# Shaping a minibinder against PyrR

The site on the bacterial bifunctional protein PyrR posed a mixed chemical problem. Basic and acidic side chains lay close together along a helix, beside loops bearing hydrophobic side chains and exposed backbone. Polar groups on such a surface give up water when covered, so a binder had to offer suitable partners in return.

Target sequence: MLSRLRYRDARRPTLVSPPRNAEGLFLPTSSSPPHRGAASLADPTEQAEHARSEDLAAARGGGPLLDADGIGRTTRRLAHEIVERNGGLDQLVLVGIPSRGAVLAERLAELIAGFEGTRPPLGRLDITLHRDDLASRGLRSVPRSSDLPDIEGRNVVLVDDVLFTGRTVRAAMDALNDFGRPHRVSLAVLIDRGHRELPIRADVVGKNIPTARGDQVQVLLDEVDGRDAVVVIPGRDRP

Starting binder, 68 residues in three helices: GLRERFERRFEEALALVRDGSPEAIERAIDLIEELYDLARAEGTEEEYREFQRRLDPIEIAAEAQKEA

Modelled complex:
């Protein structure tokens, strides 16, 4: 059972199509409703264009949504976006949230080194003691030491694997207070799965993958998991 | 403009995914990557987000056919 902030099994709303909206679009009411009832979905490419990520995962028979090549391409795009939004490397610091955000931050730093000729400063930030569910996690929560470069007055980019409720990011922003006052803090995630519970959005998103709230999104990275993949596992209360 | 060039190349990518051959799928993935780059380089932030949301499912579909 996952107790992480990236997975919650509370209800089964679809991420992209709230039930009211989806119900309203199932009936032939006009010649041109957007992407729903009137669209010709005869071939696979049109269906894929209009499909939610969970529909695509189901169509693949439960296989990975992204493989190593997909993660690689997506991470490369993230690296370019980070540098462009910062206007180069000046004052840039990458800070990864362990475990998988730290792996992604390392990969991003290496890609940026390749593009720009200089590796940006890189840190990792332990958020265990700043999580708002610490009591419910109990003895399974093992703090890890943070290791950050100087962030005072810098442009910090927090890196995580999945944006779900926003609570991990809230904890990370609280934890950063222990290390200085950055000029700004931005968020980069590999996957935005929706279902934010806080007014927190990512500034740089690898892929927007709408999910039902009860779905499980797993990012697997070779350094930790032995392979690269993104997997969406439908929740138990789904058909 | 940007939108017209995006739409034309997007249609090319769709045709390649529809073709479905291994060579066409690899070319589709390459073209989709070029479209991300085009949108990032020439679009506003809002345009890039719009185009990204359209490209994401198509790239996933192309990768699914590659795995088949």

All structures and binding outcomes here were computed, and none was measured. Each design carried one or two swaps in the binder and was made from, and compared with, the best design so far, called the reference.

## 1. R to H at position 40

In helix 2, binder R40 lay against target H80 and E84, forming a salt bridge with the latter. Set against the reference, the histidine variant was predicted to bind less well. It could not be placed reliably, but a shorter, mostly neutral side chain would probably have lost that bridge.

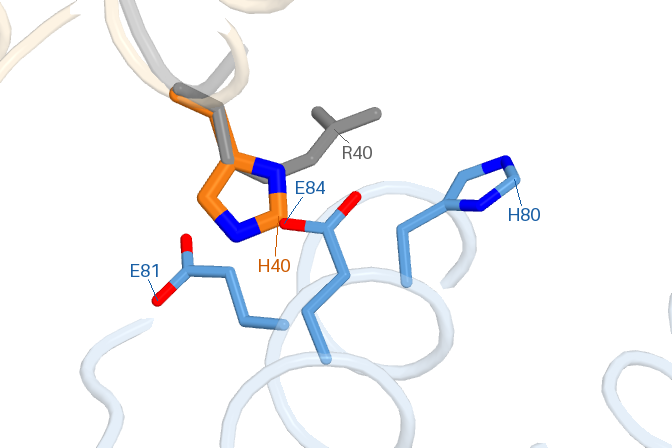
R (gray) to H (orange) at position 40, overlaid on the earlier pose, with target H80, E81 and E84 in blue. Only one of the repeated predictions is pictured each time, with dashes for its possible hydrogen bonds; the text counts only contacts that most of the models share.

## 2. Y to E at position 36

Binder Y36, also in helix 2, rested on target R77 and hydrogen-bonded to target K207. Glutamate greatly weakened the predicted association. No dependable pose emerged, though the result suggested that a complementary charge could not replace the broad surface of an aromatic ring.

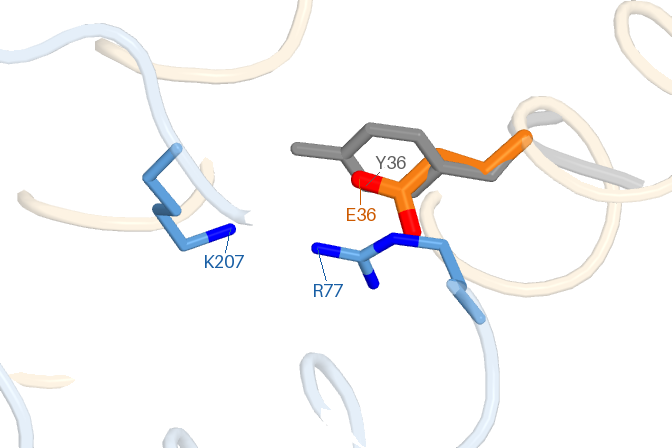
Y to E at position 36, overlaid on the earlier pose beside target R77 and K207.

## 3. D to A at position 56

From helix 3, binder D56 made a close salt bridge with target K207 and a hydrogen bond to the backbone of target N208. The alanine variant was dropped, with far worse predicted binding. Its placement was uncertain, but a methyl group could supply neither polar interaction, which likely explained the loss.

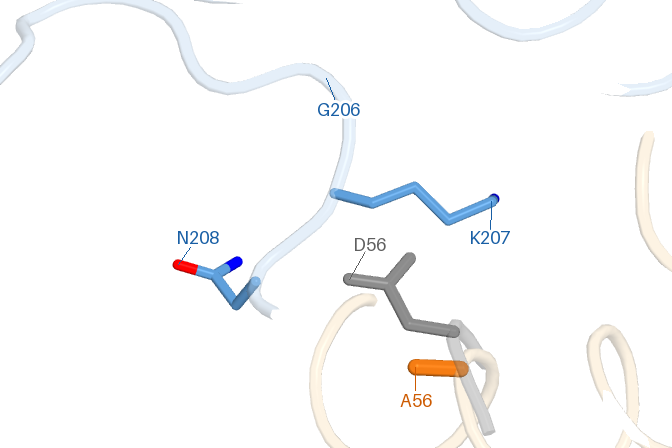
D to A at position 56, overlaid on the earlier pose near target G206, K207 and N208.

## 4. A to D at position 64

Binder A64, late in helix 3, touched target R60. With aspartate there, predicted affinity decreased relative to the reference. The model settled on no clear arrangement, so the cause remained open; a nearby arginine was evidently no guarantee that an acid would help.

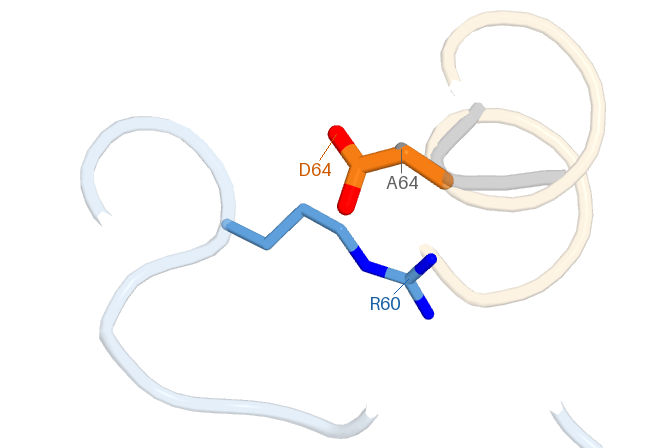
A to D at position 64, overlaid on the earlier pose beside target R60.

## 5. E to D at position 33

Binder E33, in helix 2, leaned on target R73 and formed salt bridges with it and target R77. The aspartate variant showed superior predicted binding and became the reference.

D33 kept only the bridge to R77, the pose shifted, and binder Y48 lost its hydrogen bond to target E81. The shorter acid may have let the helices settle more comfortably, but the contacts alone did not explain the gain.

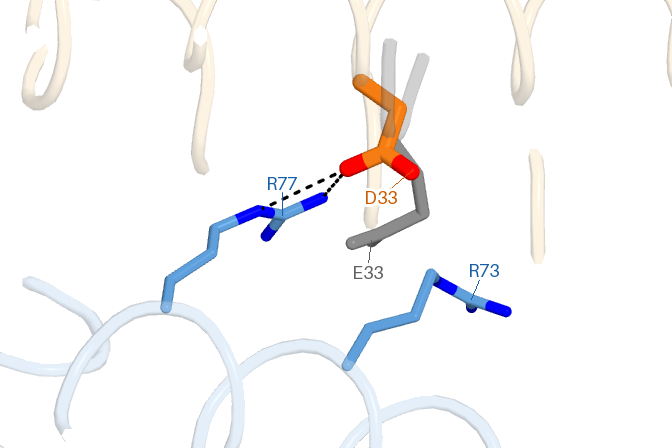
E to D at position 33, with target R73 and R77.

## 6. L to A at position 14 and R to Q at position 40

Binder L14, in helix 1, had no consistent target partner in this reference, while R40 touched target H80, E81 and E84 and still bridged to E84. Together, the swaps sharply weakened the modelled association, leaving no trustworthy pose. Losing the arginine's charge was a plausible cause, as in design 1, but trimming the leucine might also have loosened the binder's fold.

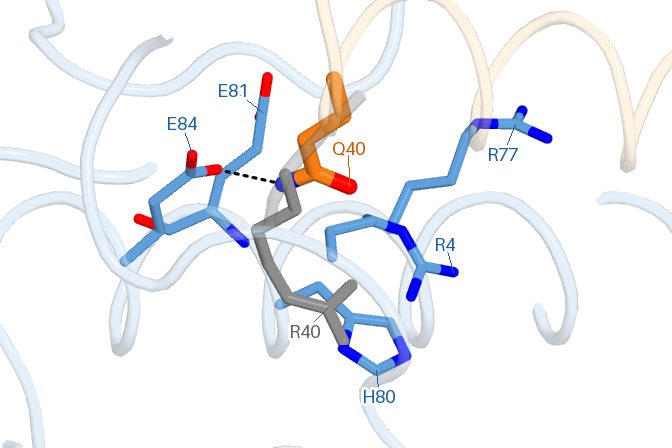
R to Q at position 40, with target R4, R77, H80, E81 and E84.

## 7. E to H at position 67

At the end of helix 3, binder E67 sat near another acid, target D67. The histidine variant was a keeper, predicted to bind better, and became the reference.

Binder H67 lay against target D67 and hydrogen-bonded to it. As the pose shifted, binder K66 gained a salt bridge to that same aspartate, and Y48 regained its hydrogen bond to target E81. Exchanging a repelling charge for a hydrogen-bond donor probably accounted for the improvement.

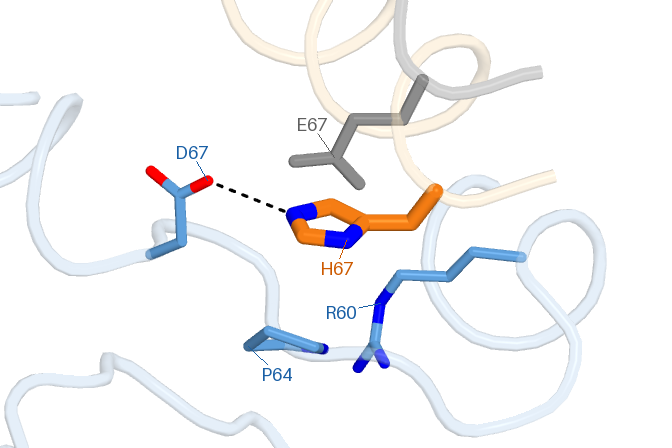
E to H at position 67, with target R60, P64 and D67.

## 8. Y to D at position 36

Binder Y36 still contacted target R77 and hydrogen-bonded to target K207. With aspartate in its place, computed affinity fell steeply. The new contacts could not be assigned, but the echo of design 2 pointed again to the missing ring.

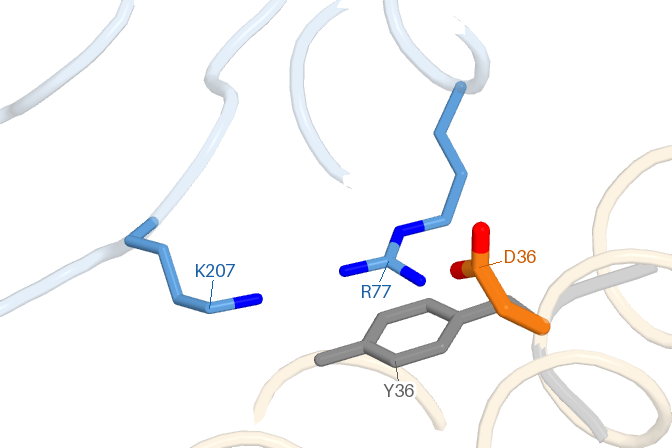
Y to D at position 36, overlaid on the earlier pose beside target R77 and K207.

## 9. Q to E at position 52

Binder Q52, in helix 3, hydrogen-bonded to the backbone of target V205 and G206. Compared with the reference, the glutamate variant was far inferior in predicted binding and had no reliable pose. Glutamate has nearly the same shape but is charged and lacks the amide's hydrogen-bond donor, so it probably could not satisfy this stretch of backbone.

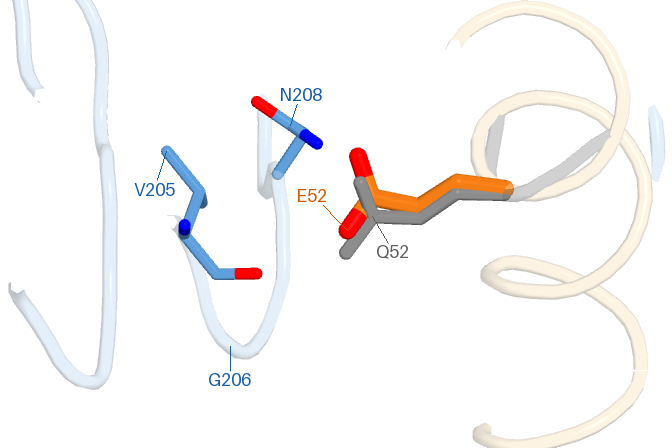
Q to E at position 52, overlaid on the earlier pose near target V205, G206 and N208.

## 10. E to T at position 63

Binder E63, in helix 3, formed a salt bridge with target R73 but also lay near the like charge of target D67. Threonine greatly strengthened the predicted association, and this design became the reference.

T63 nestled against target L66. In the shifted pose, binder I60 reached target I209 and binder H67 reached target P64. Salt bridges from binder D56 to target K207 and binder E59 to target R77 disappeared, as did a contact between binder L14 and target T45. Less repulsion and better nonpolar packing apparently outweighed those losses.

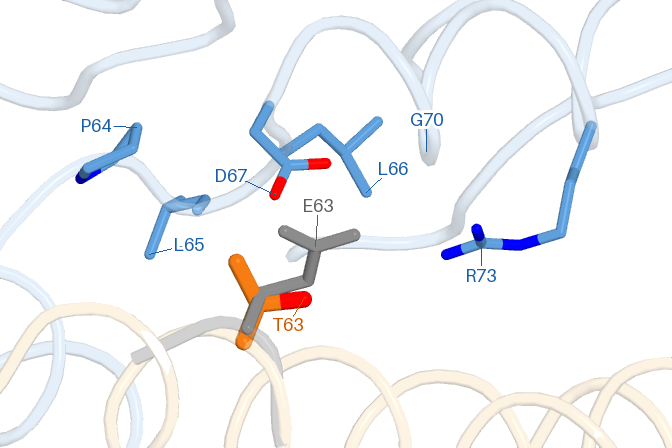
E to T at position 63, with target P64, L65, L66, D67, G70 and R73.

## 11. I to T at position 60

Binder I60, in helix 3, sat among target L56, L65 and I209. The threonine variant was discarded, as it was expected to bind far worse. T60 retained only L65, although the pose moved and binder E59 recovered its bridge to target R77. A smaller, more polar side chain likely covered this hydrophobic patch poorly.

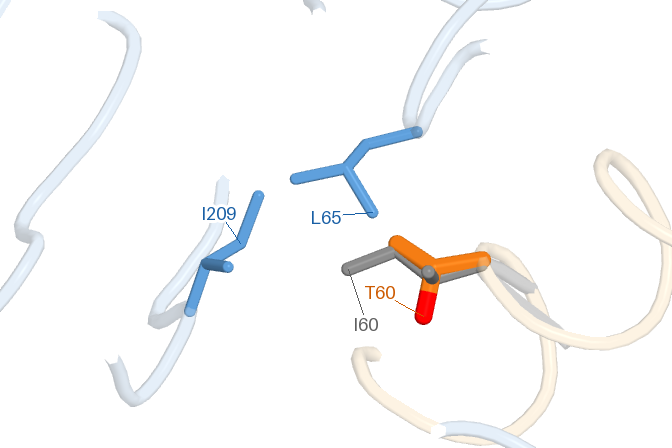
I to T at position 60 near target L65 and I209, with the old binder overlaid on the new pose.

## 12. G to I at position 43

Binder G43, in the loop between helices 2 and 3, only grazed target L2. With isoleucine, predicted affinity dropped far below that of the reference. I43 brushed target L15, the pose shifted, and binder I60 lost contact with target L56. These small changes explained little, but the turn may have needed backbone angles that glycine adopts easily and isoleucine resists.

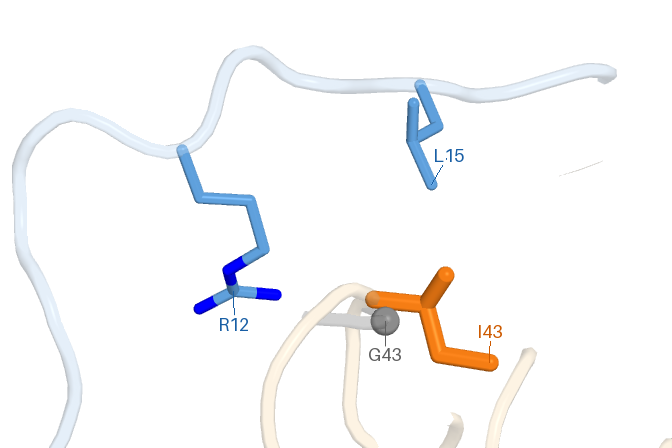
G to I at position 43 near target R12 and L15, with the old binder overlaid on the new pose.

## 13. Y to A at position 48

Early in helix 3, binder Y48 pressed against target E81 and hydrogen-bonded to it. Beside the reference, the alanine variant showed far inferior computed binding. A48 made no lasting target contact and the binder took a different pose, suggesting that the tyrosine had helped to orient it.

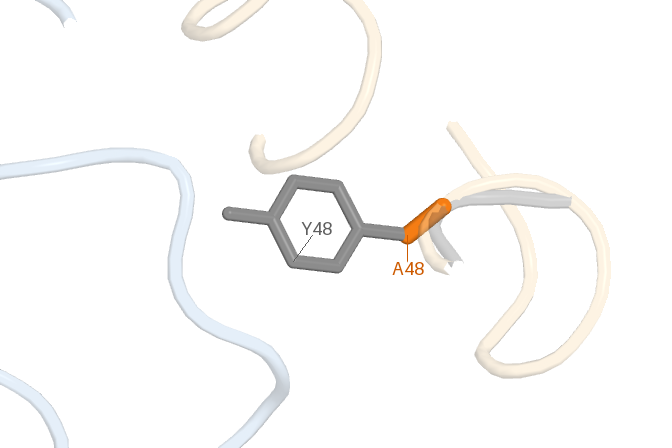
Y to A at position 48, with the old binder overlaid on the new pose and no target residue near enough to draw.

## 14. V to I at position 17 and Y to N at position 36

Binder V17, in helix 1, had no regular contact with the target, while Y36 lay on target R77. The two swaps greatly weakened the predicted association, and no convincing pose was found. Earlier results cast suspicion on position 36, but this design alone could not separate the effects.

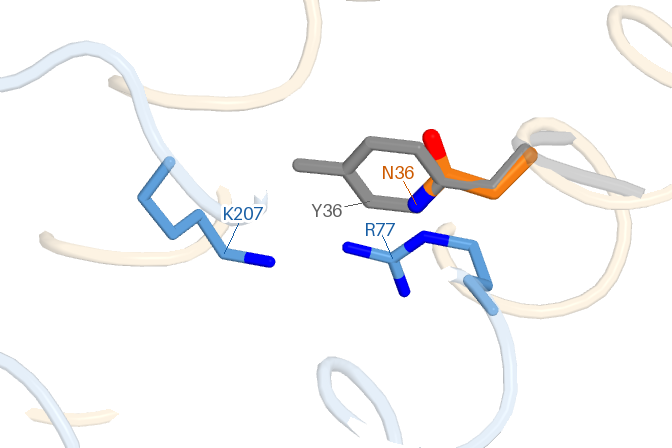
Y to N at position 36 in the double variant, overlaid on the earlier pose beside target R77 and K207.

## 15. Y to N at position 36

Here binder Y36, resting on target R77, was replaced alone. The variant was dropped for far worse predicted binding, again without a dependable pose. This swap was therefore enough to cause a large loss. Since neutral asparagine fared badly, like both acids, the likely common cause was removal of the large aromatic side chain.

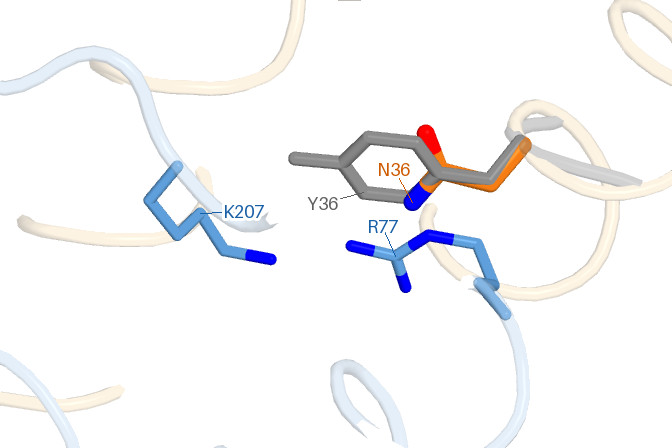
Y to N at position 36 alone, overlaid on the earlier pose beside target R77 and K207.

## 16. A to K at position 41 and E to S at position 45

Binder A41, at the end of helix 2, lightly touched target L2, and E45, at the start of helix 3, had no stable target partner. With both swaps, predicted affinity increased relative to the reference, and both were kept.

The binder adopted a different pose, yet neither K41 nor S45 engaged the target consistently. Their contacts thus offered no explanation, and neither swap could be credited alone.

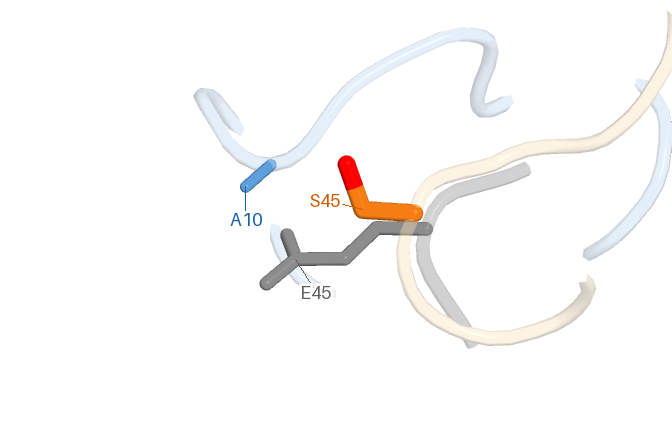
E to S at position 45 near target A10, with the old binder overlaid on the new pose.

## What the predictions favored

Design 16 was the best overall, predicted to bind far better than the start. It carried D33, K41, S45, T63 and H67.

Final sequence: GLRERFERRFEEALALVRDGSPEAIERAIDLIDELYDLARKEGTSEEYREFQRRLDPIEIAATAQKHA

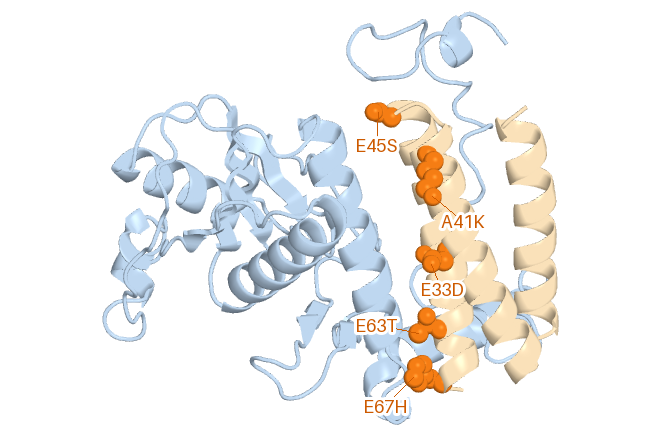
The final complex, with the target pale blue, the binder pale orange and side chains that differ from the start as orange spheres.

Binder helices 2 and 3 carried the modelled interface. Facing the target's charged helix, the predictions favored tyrosines at 36 and 48 against target R77 and E81, a long basic side chain at 40 for target E84, and a short acid at 33 for target R77. Along the target's V205 to N208 loop, they favored an amide at 52 and an acid at 56, both able to hydrogen-bond to backbone. Binder E59 bridged target R73, R77 and K207, though it was never varied.

Farther along helix 3, the preferred residues were hydrophobic isoleucine at 60 against target I209, small neutral threonine at 63 against target L66, and a hydrogen-bond donor at 67 for target D67. The predictions argued against acids at binder positions 36, 52, 63, 64 and 67, against removing either interface tyrosine, and against a bulky, branched replacement for the loop glycine at 43.